Reshaping a minibinder against a clostridial HPr protein

The target is an HPr family phosphocarrier protein from Clostridia, a type of small protein known for relaying phosphate in bacterial sugar uptake.

Target sequence: MVKREVIFRCPEDMQMKAVAMLIQKASSFRSNIWLQSGERRANGKSLLGVMSLGIQDQAELEVTAEGPDEDDALETVVAYLESSELS

The starting binder is a helical protein of 90 residues: SAALEAFRRFRRALIELVEVLRERGFDLDDPDTKEALFGDEDLEDLYRRVAGPEKDEETLRRLRRVLRRFKRGEIDLEEMFDEWEEILFA

This is the structural model for those sequences.
Amino acid sequence: MVKREVIFRCPEDMQMKAVAMLIQKASSFRSNIWLQSGERRANGKSLLGVMSLGIQDQAELEVTAEGPDEDDALETVVAYLESSELS
Amino acid sequence: SAALEAFRRFRRALIELVEVLRERGFDLDDPDTKEALFGDEDLEDLYRRVAGPEKDEETLRRLRRVLRRFKRGEIDLEEMFDEWEEILFA
């Protein structure tokens, strides 16, 4: 199990694309992935879960990955969340 | 009302998100994909967060029942939101 704290960076008008890309990238890994914002925690592969966090630009998040590809999953999700480029 | 407007903003955002996921290869007609993206527990967590300590369990049951019909393919996403809006604001 691996964890890292990140600052979510997202242009205001791209929030839905950012969440969709996050879910797509997280879903490509076999590991379980959780996002935590304050005391709220959600499955990073779930649309309703991620939406329930209400994350916005500059949100402080903790990413947790646990599984056979946890290191790659953590690195990929963290790099995406900190990126200003959403493609 | 402000609450209704917030719900409709959430509805538009979620519909847009689903469309982007379809473009990225998610098969929204696949039951396993629907279950992963639209978990009953995720709906419960969302409702409890928004309702706070004065949550209404009957309302949650009605919302969850509608979600299950969507996941079974009995209604589409827009119909699910129409029924949710009626449950919450009618």

The site spans two helical stretches of the target. One presents Q15, M16, K17, A20, M21, I23 and Q24. The other, just after S46, presents L47, L48, G49, M51 and S52, with the strand residues R40 and R41 nearby. The binder's first helix lies across M16, A20 and L47, the end of its second meets S46 through L48, and its third reaches toward S52 and R40.

All structures and binding changes here come from a prediction model, with nothing measured in the lab. Each variant is built on the current lead, initially the starting design, and compared with it.

The first variant, F26H/R49T, comes out behind in the prediction. F26, in the loop after the binder's first helix, rests against the target's I23, Q24 and S27, whereas the more polar histidine only grazes this surface. In the third helix, threonine keeps the hydrogen bond that R49 makes to the backbone of target S52 but loses contact with R40. Removing a positive charge near R40 might help, but the lost packing appears to matter more.

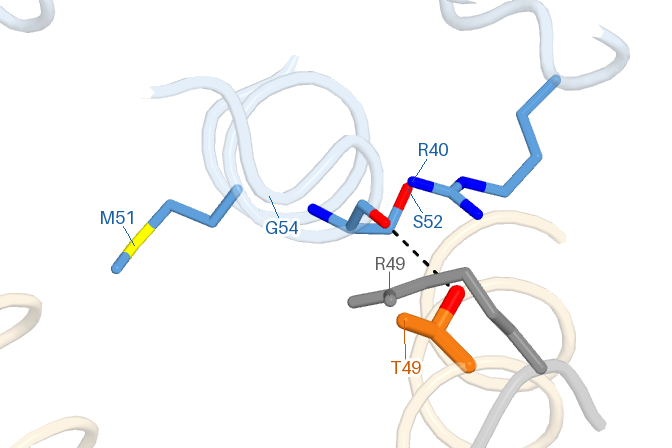
R49T beside target R40, M51, S52 and G54, with the old side chain gray, the new one orange and target residues blue. In every panel, a dashed line is a polar contact in that particular model; the discussion ignores those that don't recur across predictions.

L14A/F38K is predicted to be severely damaging, and the model cannot place the binder reliably. In the lead, L14 of the first helix touches target L47, and F38, in the loop after the second helix, covers L47 and L48. Shrinking one and charging the other probably leaves these leucines without a nonpolar partner.

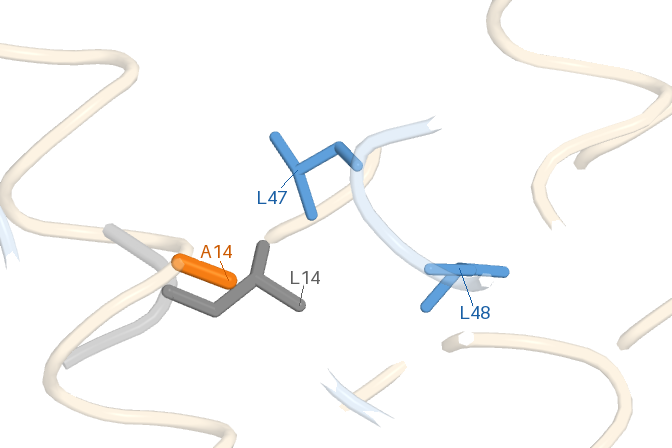
L14A near target L47 and L48, with the variant laid onto the earlier design's pose.

With L37I/R49Y, the modelled interaction gets much weaker, again with no trustworthy arrangement. L37 ends the binder's second helix, where its backbone hydrogen-bonds to target S46 and to the backbones of L47 and L48, while its side chain lies against L47. Isoleucine branches closer to the main chain and might disturb that fit, though the tyrosine replacing R49 could also contribute.

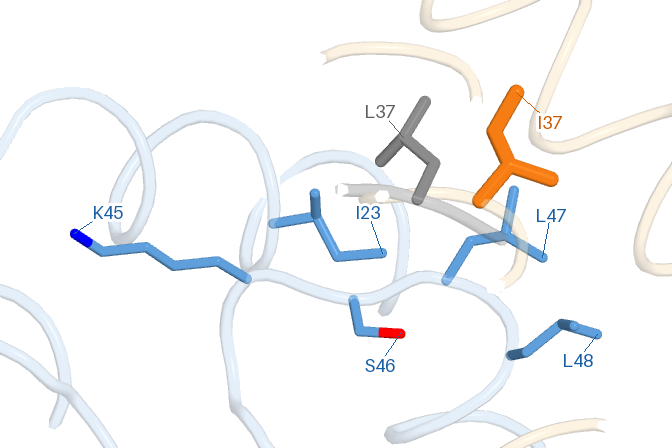
L37I near target I23, K45, S46, L47 and L48, with the variant laid onto the earlier design's pose.

F26T/L43N weakens the modelled interaction. Threonine trades the ring's broad contact for a hydrogen bond to target Q24, and asparagine in the third helix gives up a light touch on target L48. Contacts also shift elsewhere, with binder L37 losing its bond to S46. Both replacements of F26 so far suggest that a polar group is a poor exchange for its nonpolar surface.

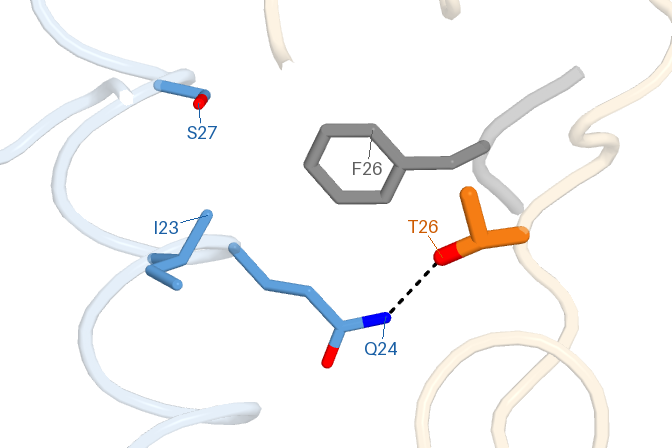
F26T beside target I23, Q24 and S27.

D42A/L43H, in the third helix, is also predicted to be damaging. D42 hydrogen-bonds to target S46 and sits against L48 and G49; alanine retains only the L48 contact. Histidine, like the leucine before it, merely brushes L48. Binder L37 also loses its backbone bond to L48, so the aspartate may help hold this junction in place.

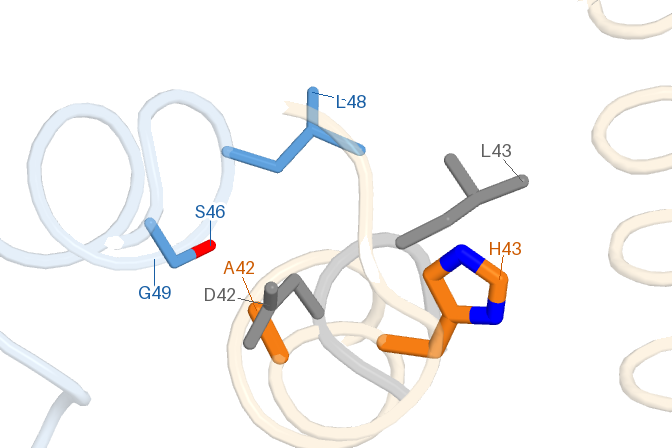
D42A and L43H near target S46, L48 and G49.

R49Y/L67T is predicted to be tolerated, with essentially no change, and is not carried forward. Tyrosine gives up the arginine's hydrogen bond and its repulsive charge, lying instead along target R40, S52 and G54. Threonine in the fourth helix drops a marginal contact with target L48. Since tyrosine is accommodated here, L37I becomes the likelier cause of the L37I/R49Y result.

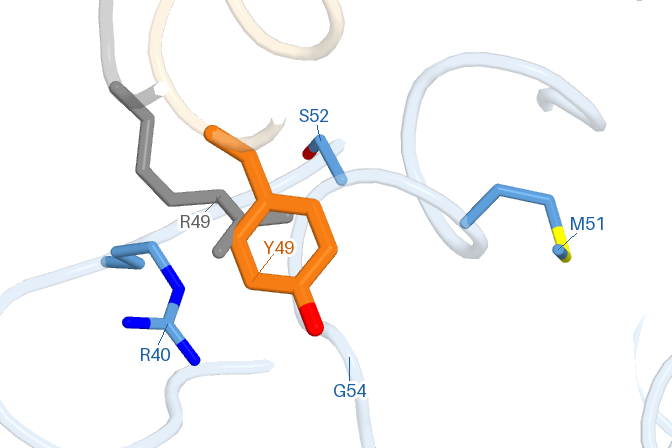
R49Y beside target R40, M51, S52 and G54.

V20F/R24L comes out far ahead in the prediction and becomes the current lead. Both positions are in the first helix. Valine reaches only target A20, while phenylalanine spreads over M16, K17 and A20. Leucine forfeits the arginine's hydrogen bond to target Q24 but keeps contact with M21 and Q24 and adds A20. The small target alanine leaves room for bulky neighbors, and the pair plausibly buries more nonpolar surface around it, though their separate shares are unknown.

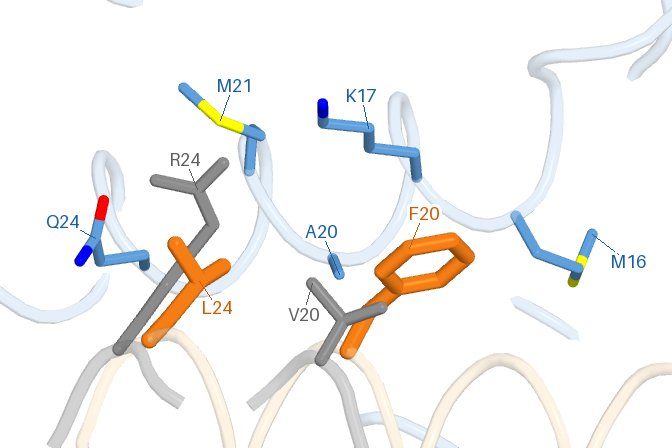
R24L and V20F against target M16, K17, A20, M21 and Q24.

L37N/D42I is predicted to be highly damaging, leaving the binder's placement uncertain. Asparagine puts a polar group where leucine meets target L47, and isoleucine cannot reproduce the aspartate's hydrogen bond to target S46. Both sides of this junction probably lose suitable chemistry at once.

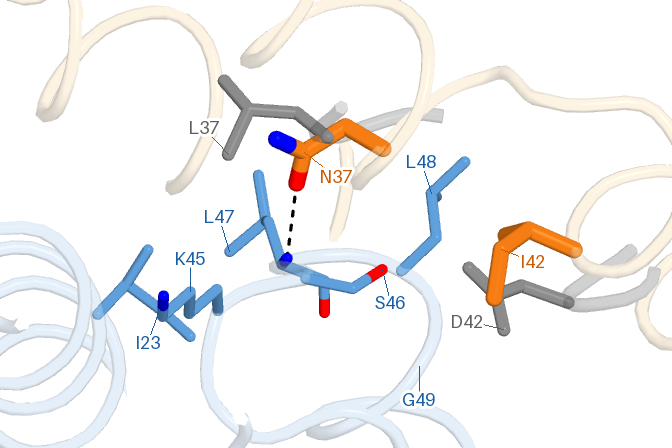
L37N and D42I near target I23, K45, S46, L47, L48 and G49.

L24H/A36H makes the modelled interaction much weaker. Histidine at 24 only skims target Q24, losing the leucine's contacts with A20 and M21, and binder E16 and L21 lose contacts too. In the second helix, position 36 goes from brushing target K45 and S46 to a backbone hydrogen bond with S46. That bond apparently cannot offset a loosened first helix.

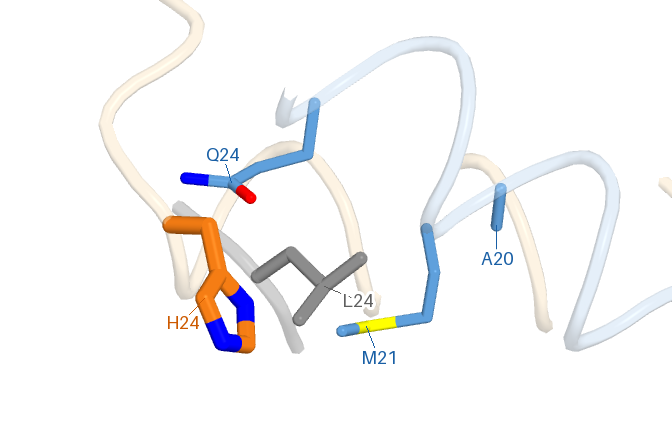
L24H beside target A20, M21 and Q24.

A13R/R49Y is predicted to be advantageous and takes over as the current lead. In the first helix, arginine preserves the alanine's contact with target M16 and is long enough to hydrogen-bond to Q15. Tyrosine removes the like charge near target R40, though here it only lightly meets S52. Its earlier neutral showing hints that R13 supplies the gain, but neither substitution is tested alone.

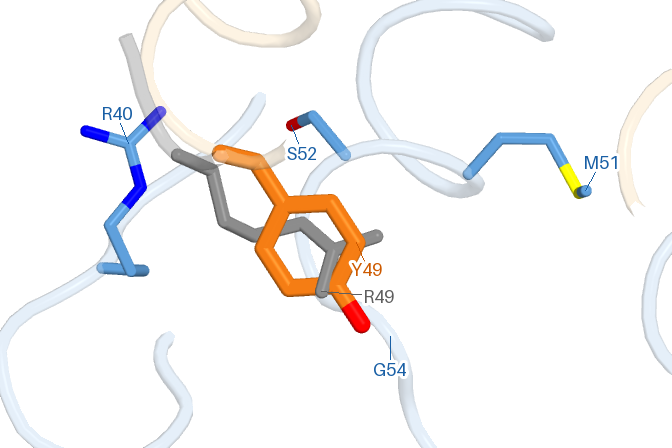
R49Y near target R40, M51, S52 and G54.

L14W/L37Y falls far behind in the prediction. Tryptophan extends from target L47 to L48 and M51, and tyrosine touches I23 and L47, but the backbone hydrogen bonds of position 37 disappear. Binder F20, L21 and L24 each lose contact with part of the site. The larger rings may prop the two proteins apart.

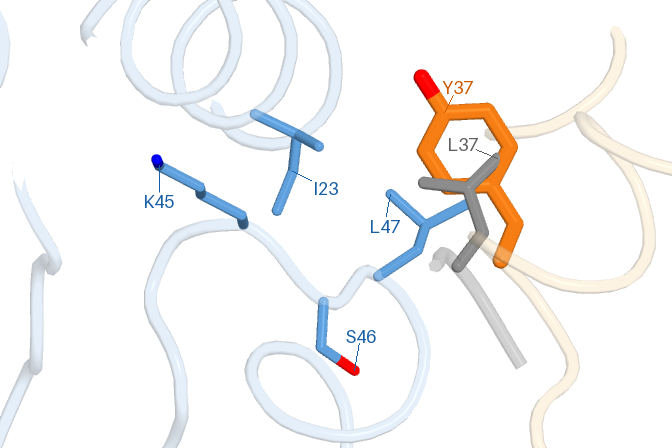
L37Y beside target I23, K45, S46 and L47.

For L17Q/L37I, the modelled interaction is much weaker. L17, in the middle of the first helix, sits among target M16, V19, A20, I23, L47 and M51. Glutamine keeps some of this contact and hydrogen-bonds to the backbones of M16 and A20, but burying an amide in such nonpolar surroundings is likely costly. Isoleucine at 37 retains the backbone bonds yet loses its side-chain contact with L47.

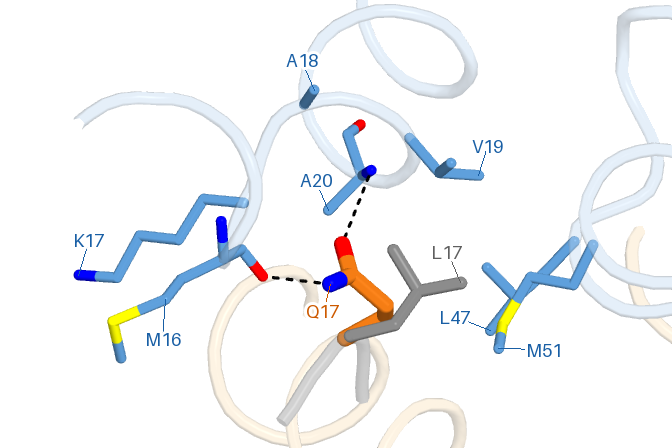
L17Q among target M16, K17, A18, V19, A20, L47 and M51.

L37V/D42E is predicted to be very damaging. Valine still touches target L47 but loses the backbone bond to L48. Glutamate stays against L48 and G49 without the hydrogen bond to S46. Both substitutions are chemically conservative, which suggests that this junction depends on exact length and shape.

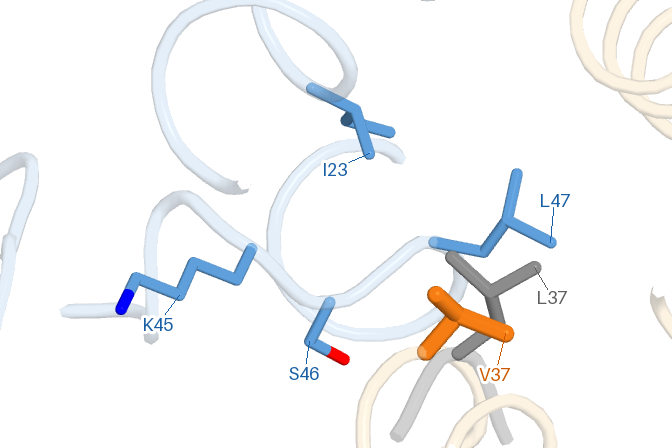
L37V beside target I23, K45, S46 and L47.

L24A/L67W comes out well behind in the prediction. Alanine no longer reaches target A20 or M21 and hardly meets Q24. Tryptophan in the fourth helix makes fuller contact with target L48, but binder L37 slips off L47 and binder L46 off S52. Either the missing leucine or crowding by the new ring could be responsible.

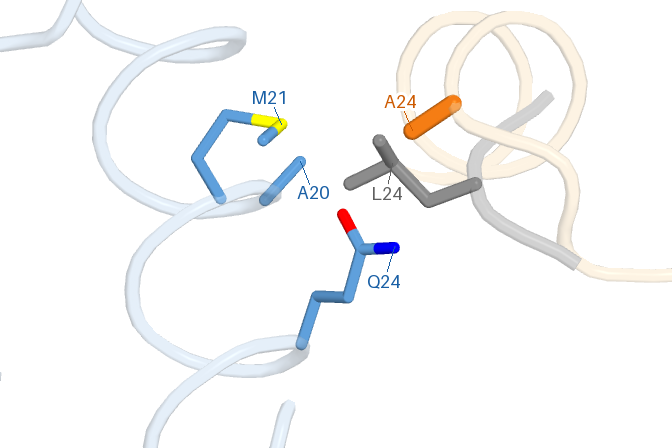
L24A beside target A20, M21 and Q24.

With F38M/L46S, the modelled interaction weakens sharply. Methionine touches the same target leucines as phenylalanine, L47 and L48, while serine in the third helix keeps little of the leucine's contact with target S52. Binder L37 loses its backbone bond to L48 and D42 its contact with G49, so the bulk removed may have supported the neighboring junction.

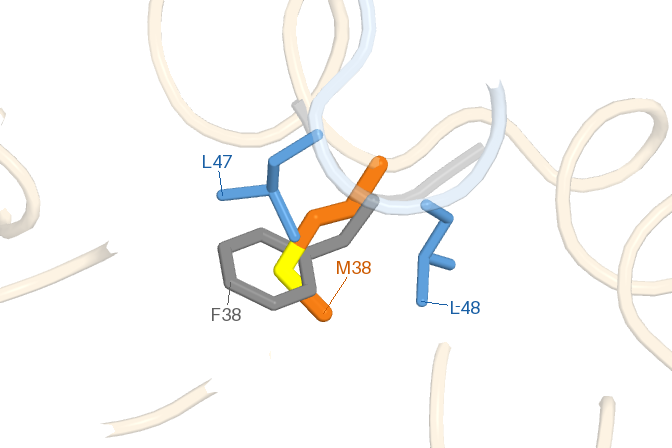
F38M beside target L47 and L48.

L17V/L21Y is predicted to be strongly damaging. Valine keeps target M16, A20 and L47 but loses V19, I23 and M51. One helical turn along, tyrosine hydrogen-bonds to the backbone of target A20 and gives up the leucine's contacts with I23 and L47. Binder E16, F20 and L24 also lose contacts, perhaps because the ring displaces the helix.

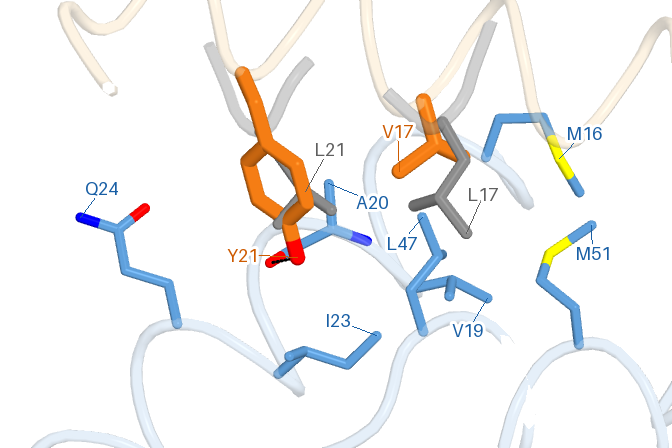
L17V and L21Y near target M16, V19, A20, I23, Q24, L47 and M51.

R13K/F38H leaves the modelled interaction far weaker, with no dependable binding geometry. Lysine keeps the charge but may not reproduce the arginine's bond to target Q15. Histidine, like lysine before it at 38, brings polarity to a position facing target L47 and L48, which could be the greater problem.

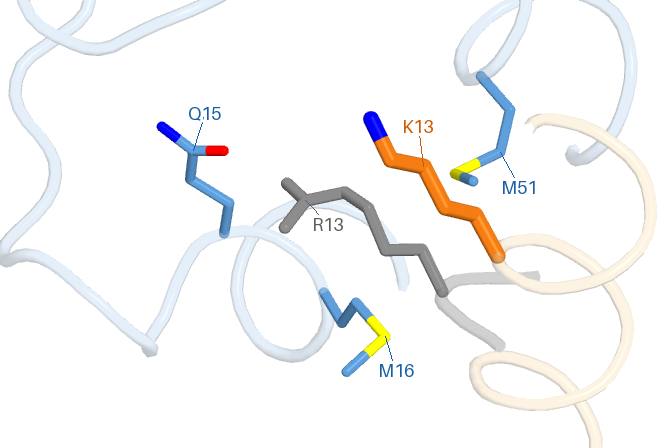
R13K near target Q15, M16 and M51.

R13Y/L37M lands far behind in the prediction. Tyrosine lies against target M16 and M51 but makes no hydrogen bond to Q15. Methionine preserves the backbone bonds and L47 contact of position 37 and adds I23. Apart from the lost Q15 bond, the contacts offer little explanation for so large a drop.

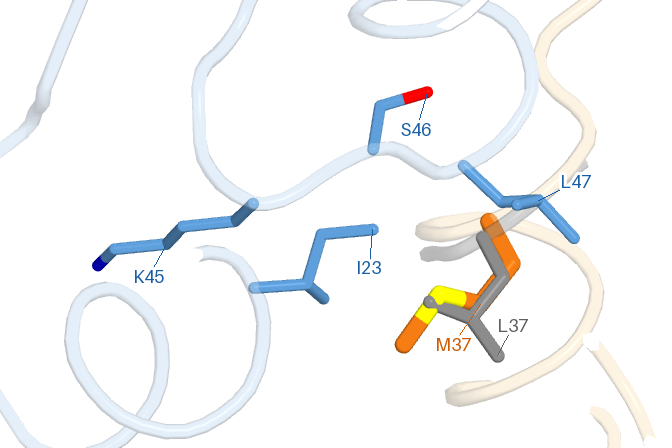
L37M beside target I23, K45, S46 and L47.

L17A/D45Q makes the modelled interaction stronger and becomes the current lead. Alanine retains only target M16 and L47, while binder F10 gains L48 and L14 gains M51; F20 loses A20 and F38 loses L47. In the third helix, D45 has no lasting target contact, whereas glutamine hydrogen-bonds to target S52 and the backbone of R41. These bonds may outweigh the lost packing, or alanine may let the helix settle differently; the pair cannot distinguish the two.

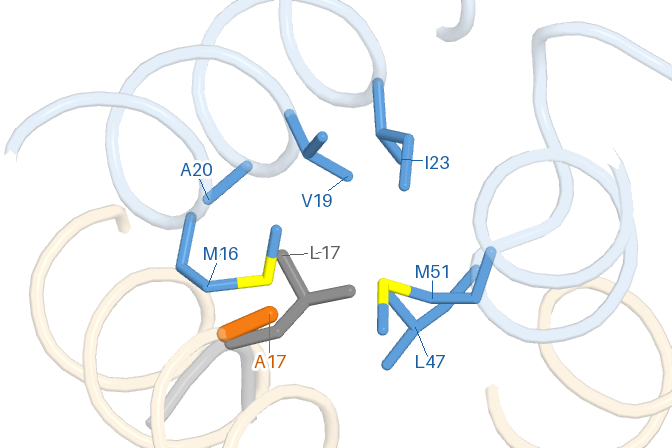
L17A among target M16, V19, A20, I23, L47 and M51.

This lead is the best design overall. It carries A13R/L17A/V20F/R24L/D45Q/R49Y and is far ahead of the start in the prediction, with a confidently modelled interface.

Final sequence: SAALEAFRRFRRRLIEAVEFLRELGFDLDDPDTKEALFGDEDLEQLYRYVAGPEKDEETLRRLRRVLRRFKRGEIDLEEMFDEWEEILFA

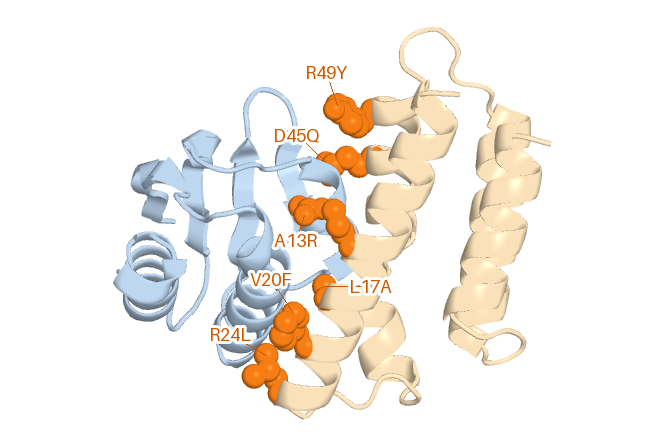
The final complex, with the target pale blue, the binder pale orange and side chains that differ from the start as orange spheres.

For this target, the predictions favor a largely nonpolar first helix: F10 and L14 against the target's L47, L48 and M51, then an aromatic residue at 20 and leucines at 21 and 24 covering the surface from M16 to Q24, followed by F26. Position 17 can be as small as alanine, at least alongside Q45. The junction with target S46 through G49 appears least forgiving, favoring leucine at 37 with its backbone bonds intact, aspartate at 42, and phenylalanine at 38 and leucine at 46 nearby.

Polar side chains are favored around the rim. In the final model, binder R9 forms a salt bridge with target E12, R13 bonds to Q15, Q45 to R41 and S52, and Y49 to R40. Although every substitution is seen only in a pair, the predictions argue against polar groups on the nonpolar patches, large rings at 14, 21 or 37, shrinking L24, and even conservative changes at 37 and 42.